# Editing an antibody against a cysteine protease inhibitor

The target is a eukaryotic cysteine protease inhibitor: MSRPGGLGNARPADDEVNLLVAGVKADLENKAGRTFADLKPVSYATQVVAGINYFVKIAVAEGEYIHARIYRDLQRNVSVHSVQTGKSETDELEYF

The starting antibody Fv, numbered sequentially along each chain: VH: QVQLVESGPGRVKPSQTLSLTCTVSGDSISKPFYLWNWIRQPAGKELEWIGRITSIGSTKYNPSLKSRVTISVDRSKNEFSLTLNSVTAADTAVYFCGRALVGEGIDYWGQGTLVTVSS VL: AIQMTQSPSTLSASVGDRVTITCRASQDIDILLAWYQQKPGKAPKLLIYDAAFLQSGVPTRFSGSGSGTEFTLTISSLQPDDFASYYCQQLLSPYTFGRGTKVEIK

Co-folded model of the target and the binder:
Amino acid sequence: MSRPGGLGNARPADDEVNLLVAGVKADLENKAGRTFADLKPVSYATQVVAGINYFVKIAVAEGEYIHARIYRDLQRNVSVHSVQTGKSETDELEYF
Amino acid sequence: QVQLVESGPGRVKPSQTLSLTCTVSGDSISKPFYLWNWIRQPAGKELEWIGRITSIGSTKYNPSLKSRVTISVDRSKNEFSLTLNSVTAADTAVYFCGRALVGEGIDYWGQGTLVTVSS
Amino acid sequence: AIQMTQSPSTLSASVGDRVTITCRASQDIDILLAWYQQKPGKAPKLLIYDAAFLQSGVPTRFSGSGSGTEFTLTISSLQPDDFASYYCQQLLSPYTFGRGTKVEIK
């Protein structure tokens, strides 16, 4: 089923999003205002813009989750746009 | 400018180990978000992805080859390597190394090196 | 593993023709698809990444479209340099290639 240019369906984390999250760990910590001993991506959804937005659910401790918006622009620079802290395992990935 | 160059023996005897090295220049193998791939192509046949190693050292392999393949990185030499054990004539192919940004295709390829498996 | 069905296997065309090549994935791969051009004796060259984004230095006559399971590479006006083999690759995991499409002079 094809998707329009909006936010895609959520899917389980894969090796590619794991690498993406690992590469922005410092930026995630800066935006969240704390350090993370471990970052375990759980699921993500994409949105095609001028580049790609990744909306990622990340387990950061037992029972603790964040949602991150990670942006890869057309020049292939990767950065964290924003972070939502205090998320639950069951909170849905949504645009933010 | 980014360049990748494969090196290693052109001929390997059956049941032996094939070992290749990809030397990267004009870029750092430690740079985040990049995957360092090995691909092969038998003469006149389709491309086959062998595996890749990430900038953080994580590996992923083609399930059909997983029991025989190891990919490793030497950050001090800016190189990554392929080891394929217990080769047969079916492993005869041109072997390419390649760089890809996570989620994207391979944007820089080596020129390829032919490896022939014969006695 | 995710299978990629690429069609046609061989295509005969003339300079100036519009050429369309299709790849179908056995499961939803979102936009995680790349297109490559390969000439005999050479390494493949990336044309399109993320299904529709043109790689730097690739002529604008090349375009890609699709998401999910159906993807298309289009050459709007075939040039002599475009007679080559074309491959798609899914990038979800493991990174399976299509079997290729050879574009030959008519």

Every structure and binding effect here is a computed prediction, and none is an experimental measurement.

## Trial 1: light-chain Y49→E

We begin with light-chain Y49, a framework residue that rests against the target's R76, and replace it with glutamate.

Predicted affinity is much lower, so the starting design remains the incumbent, our best so far. The variant has no reliable pose for us to inspect. An acid near an arginine sounds attractive, but heavy-chain E104 and D107 already pair with R76, and the tyrosine may offer something a further charge cannot replace.

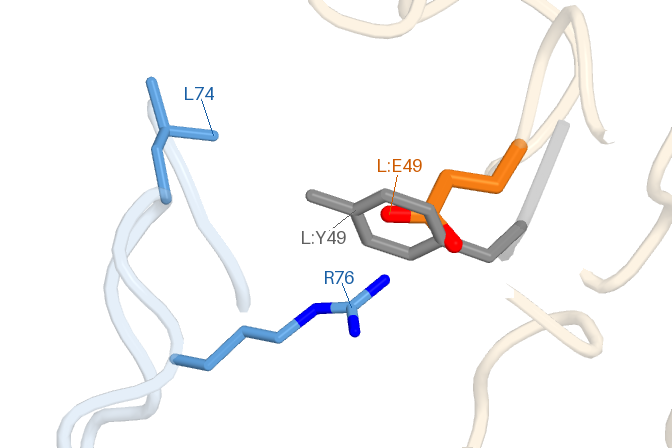
Light-chain Y49→E near target L74 and R76, with the old side chain in gray, the new one in orange and target residues in blue. Dashes in these pictures mark polar contacts in a single prediction; some don't hold up in repeat predictions, and the text doesn't count them.

## Trial 2: light-chain Y49→M

Now the same tyrosine, lying against target R76, becomes methionine.

This edit is expected to reduce affinity, though less severely than glutamate, and we leave it behind. Again the model cannot settle on a pose. Methionine is uncharged and fairly large, but a flexible chain is probably a poor substitute for tyrosine's flat, hydroxyl-tipped ring.

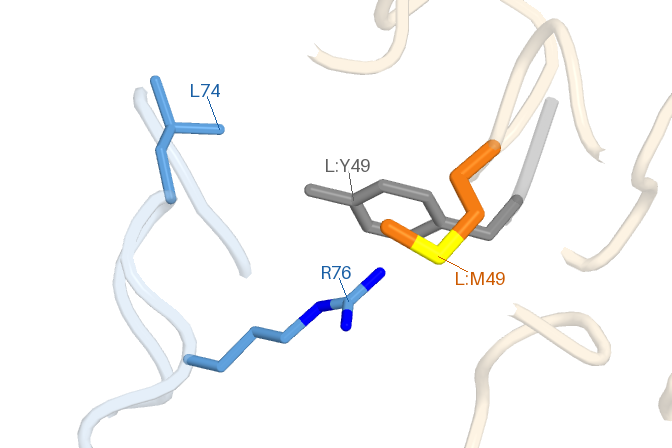
Light-chain Y49→M beside target L74 and R76.

## Trial 3: heavy-chain F33→Y

Let's cross to CDR-H1. Heavy-chain F33 sits against L20, G23 and V24 of the target's helix and V78 of a strand. Tyrosine adds one hydroxyl to it.

That addition is predicted to diminish binding sharply, and we keep phenylalanine. With no dependable pose, we can only infer a cause: the surroundings are nonpolar, so the hydroxyl may find neither room nor a hydrogen-bond partner.

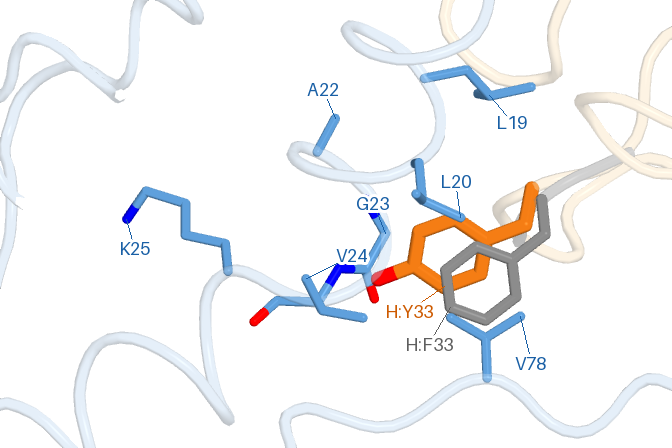
Heavy-chain F33→Y laid onto the earlier design's pose, with target residues including L20, G23, V24 and V78.

## Trial 4: light-chain D28→W

Light-chain D28, in CDR-L1, has no lasting contact with the target in the incumbent. Here it becomes tryptophan.

Predicted affinity is lower, and the aspartate stays. The variant's placement is uncertain, and no lost contact explains the result. Perhaps an acid simply suits the neighborhood of target R11 better than a large hydrophobic ring does.

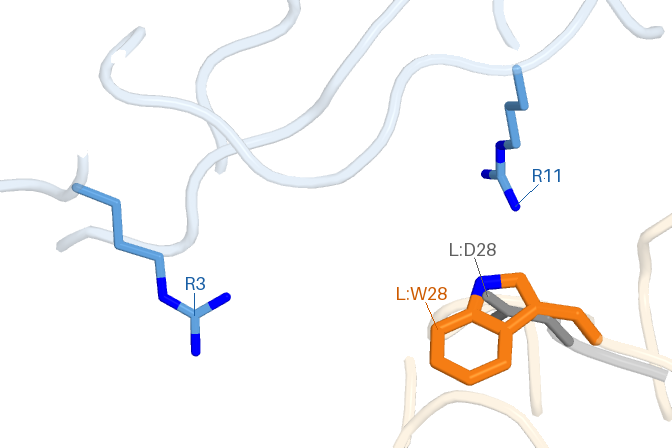
Light-chain D28→W with target R3 and R11.

## Trial 5: light-chain I31→Y

Further along that loop, light-chain I31 only grazes V48 and I52 on the target's strands. We try tyrosine.

The edit is expected to reduce affinity greatly, so the incumbent stands. No trustworthy pose emerges. Light contact need not mean plenty of space, and tyrosine may be too long to fit here.

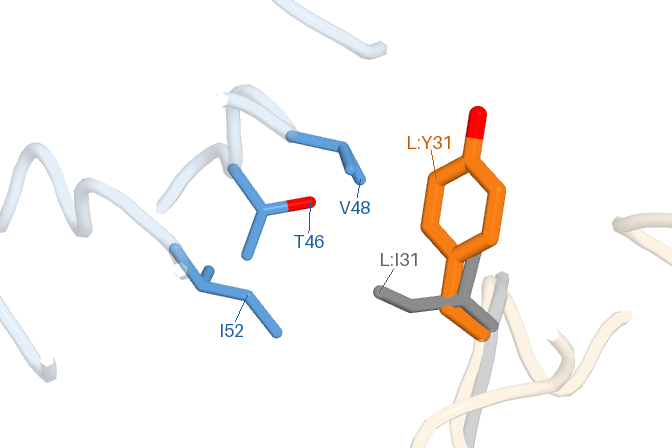
Light-chain I31→Y facing target T46, V48 and I52.

## Trial 6: heavy-chain S58→T

Heavy-chain S58, in CDR-H2, makes no consistent contact with the target. Threonine keeps its hydroxyl and adds a methyl group.

This is predicted to boost binding, and the variant becomes the incumbent. T58 has no regular contact either, but nearby heavy-chain I56 now leans on target L19. The effect may therefore be indirect, with the branched threonine steadying the loop against the helix.

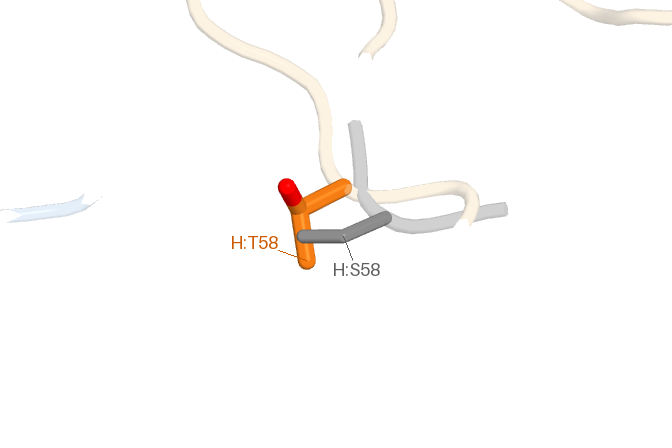
Heavy-chain S58→T, with no target residue close enough to be drawn.

## Trial 7: heavy-chain F33→I

Carrying T58 forward, we return to heavy-chain F33 and its patch of target L20, G23, V24 and V78. This time it becomes isoleucine.

Predicted affinity is far lower, and we discard the edit. The pose is unresolved, but being hydrophobic is apparently not enough. Isoleucine branches right next to the backbone, which may crowd the loop or fit the patch badly.

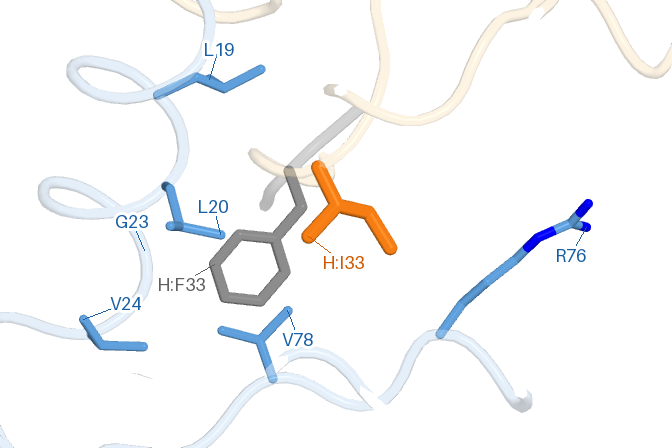
Heavy-chain F33→I among target residues including L20, G23, V24 and V78.

## Trial 8: heavy-chain F33→Y

Tyrosine now replaces heavy-chain F33 in the design containing T58, where the phenylalanine covers the same nonpolar target patch.

Once more the edit is expected to reduce affinity steeply, and the incumbent holds. Again there is no credible pose. Seeing this in two backgrounds supports the inference that a hydroxyl is unwelcome here.

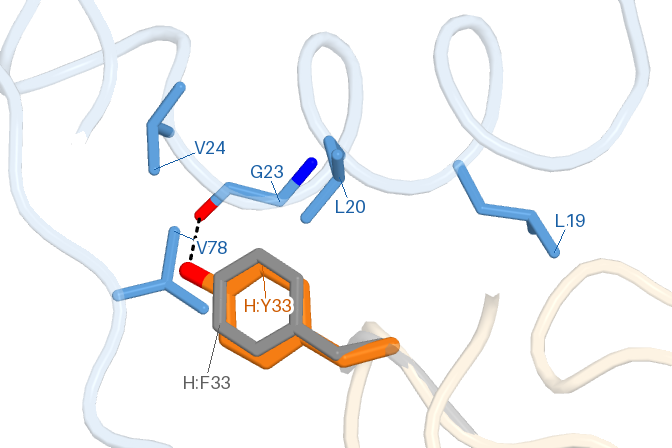
Heavy-chain F33→Y beside target L19, L20, G23, V24 and V78.

## Trial 9: heavy-chain L101→F

In CDR-H3, heavy-chain L101 lies against the target's R72 and R76. We swap it for phenylalanine.

The swap is predicted to boost binding substantially, giving us a new incumbent. F101 keeps both arginine contacts and also reaches target V78. An aromatic face can stack against arginine while its edge meets a nonpolar neighbor, which plausibly explains the gain.

Notice that some things get less favorable. Light-chain Q55 loses its hydrogen bond to target R76, and heavy-chain R99 comes close to that same positive charge. The added packing seems to outweigh these costs.

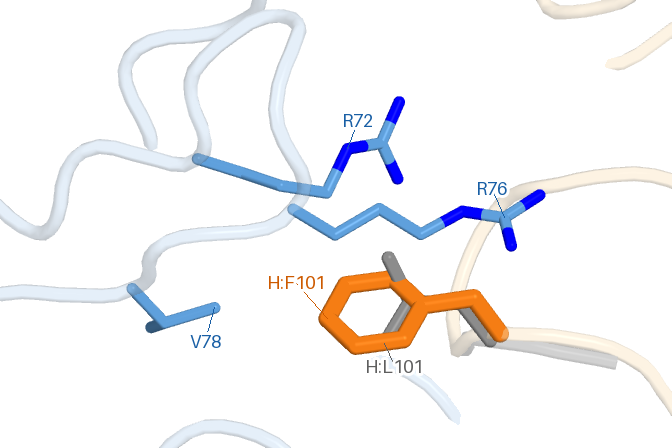
Heavy-chain L101→F with target R72, R76 and V78.

## Trial 10: light-chain Y49→F

With F101 in place, light-chain Y49 just brushes target R72 and L74. Phenylalanine removes only its hydroxyl.

Predicted affinity is lower, so tyrosine stays. F49 makes the same faint contacts, but light-chain F53 loses its packing against target I52. Since glutamate, methionine and phenylalanine all fall short, the complete tyrosine may help position its neighbors, although its own contacts do not show how.

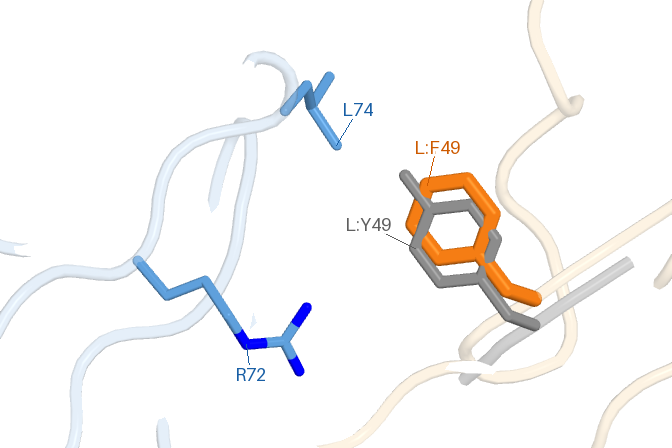
Light-chain Y49→F near target R72 and L74.

## Trial 11: heavy-chain F33→R

Heavy-chain F33 still covers target L20, G23, V24 and V78. Now we give the position an arginine.

This is predicted to diminish binding markedly, and we do not keep it. R33 touches L20 and V78 but misses G23 and V24. Heavy-chain L35 also comes away from target L19, and heavy-chain I56 from A22. Contacts gained by light-chain I31 and Y95 do not compensate. The likely problem is a charge placed on a greasy surface.

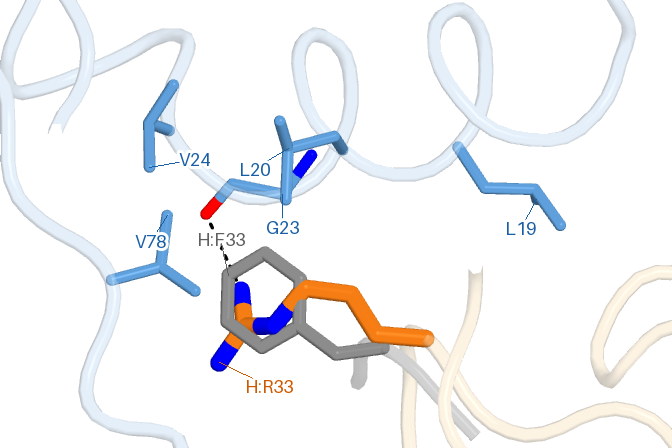
Heavy-chain F33→R against target L19, L20, G23, V24 and V78.

## Trial 12: heavy-chain L35→D

Two residues along, heavy-chain L35 meets L19 on the target's helix. Aspartate makes this side chain shorter and negatively charged.

The edit is expected to reduce affinity, and the incumbent is unchanged. D35 hardly reaches L19. Contacts around target R76 also shuffle: light-chain Y49 and Q55 engage it, while heavy-chain D107 loses its salt bridge. We have probably traded good leucine packing for an acid poorly placed near the target's own D15 and E16.

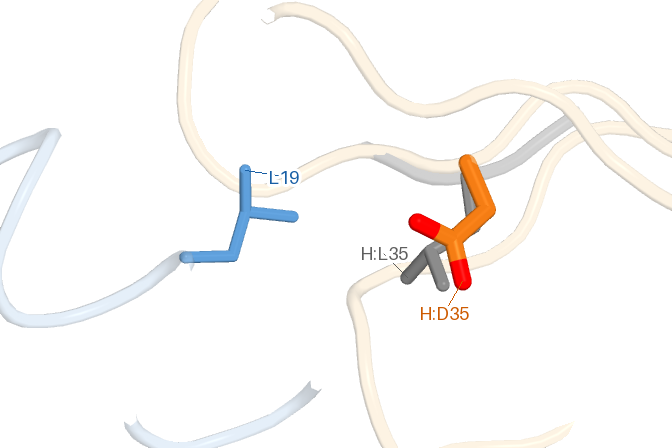
Heavy-chain L35→D next to target L19.

## Trial 13: light-chain F53→L

Light-chain F53, in CDR-L2, spreads across target V48, G51, I52 and L74. We replace it with leucine.

Predicted affinity is lower, and we retain the ring. Leucine holds on to L74 alone, and farther away heavy-chain K60 loses its salt bridge to target D15. This patch spans strand and loop residues, and covering it seems to take a broad side chain.

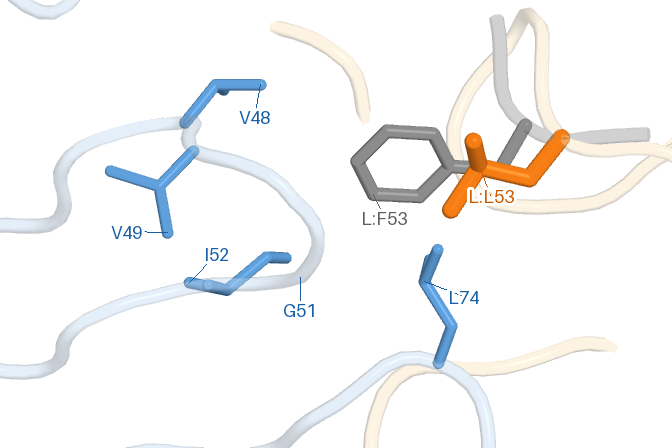
Light-chain F53→L with target V48, V49, G51, I52 and L74.

## Trial 14: heavy-chain F33→L

Let's make the same substitution at heavy-chain F33, the ring on target L20, G23, V24 and V78.

Predicted affinity is essentially unchanged, so the incumbent keeps its place. Like arginine, leucine touches L20 and V78 and gives up G23 and V24. However, it is uncharged, and heavy-chain L35 stays on target L19 while also reaching E16. So the ring appears dispensable. Taken together, the variants suggest that this site needs a nonpolar side chain without isoleucine's early branch.

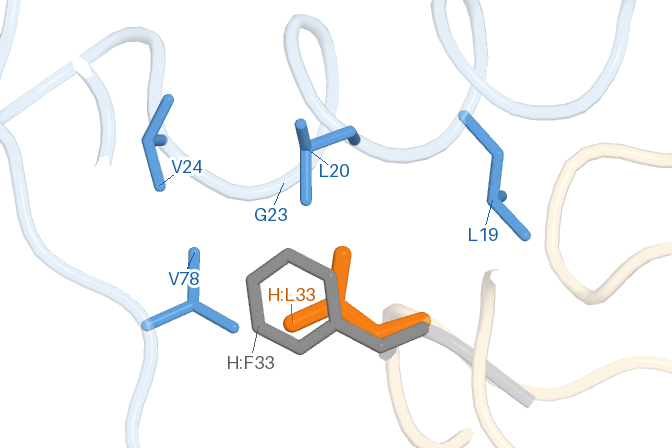
Heavy-chain F33→L among target L19, L20, G23, V24 and V78.

## Trial 15: light-chain I31→H

Light-chain I31 still only skims target V48 and I52. This time we try histidine.

The edit is expected to enhance affinity, and the variant takes over as incumbent. H31 packs against both residues and hydrogen-bonds to target T46. Its compact, polar ring probably fits where the longer tyrosine could not. Elsewhere, heavy-chain R52 gains a salt bridge to target E16, heavy-chain T58 meets D15, and the backbone of light-chain D28 bonds to R11, while heavy-chain K60 loses its bridge to D15. Those shifts may contribute too.

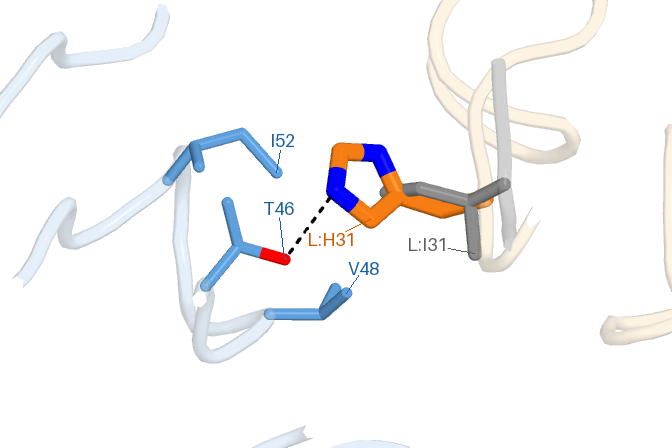
Light-chain I31→H facing target T46, V48 and I52.

## The resulting design

The best design overall carries heavy-chain S58→T + L101→F and light-chain I31→H. Its predicted affinity is much higher than that of the starting antibody, and its interface is modelled with confidence.

Its sequences are: VH: QVQLVESGPGRVKPSQTLSLTCTVSGDSISKPFYLWNWIRQPAGKELEWIGRITSIGTTKYNPSLKSRVTISVDRSKNEFSLTLNSVTAADTAVYFCGRAFVGEGIDYWGQGTLVTVSS VL: AIQMTQSPSTLSASVGDRVTITCRASQDIDHLLAWYQQKPGKAPKLLIYDAAFLQSGVPTRFSGSGSGTEFTLTISSLQPDDFASYYCQQLLSPYTFGRGTKVEIK

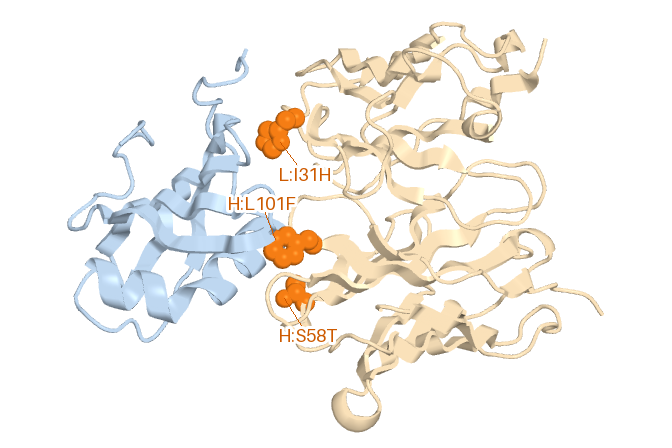
The whole final complex, with the target in pale blue, the binder in pale orange and the side chains that differ from the start as orange spheres.

## What this target wants from a binder

So what do the predictions favor? Along the target's helix, they favor nonpolar cover: phenylalanine or leucine at heavy-chain 33, leucine at heavy-chain 35, and heavy-chain I56 and V102 against L19. Threonine is preferred to serine at heavy-chain 58.

On the target's strands, they favor rings matched to the space. Phenylalanine at heavy-chain 101 spans R72, R76 and V78, and phenylalanine at light-chain 53 covers G51, I52 and L74. Histidine at light-chain 31 combines packing with a hydrogen bond to T46, while light-chain 49 does best as tyrosine.

Complementary charges complete the modelled interface, though most are untested by edits. Heavy-chain R52 meets target D15 and E16. Heavy-chain E104 and D107 and light-chain D50 engage R72 and R76 between them, and light-chain D28 and D30 pair with R11.

Finally, the predictions argue against charge at heavy-chain 33 or 35, tyrosine or isoleucine at heavy-chain 33, bulky tryptophan at light-chain 28 or tyrosine at light-chain 31, and giving up the native rings at light-chain 49 and 53.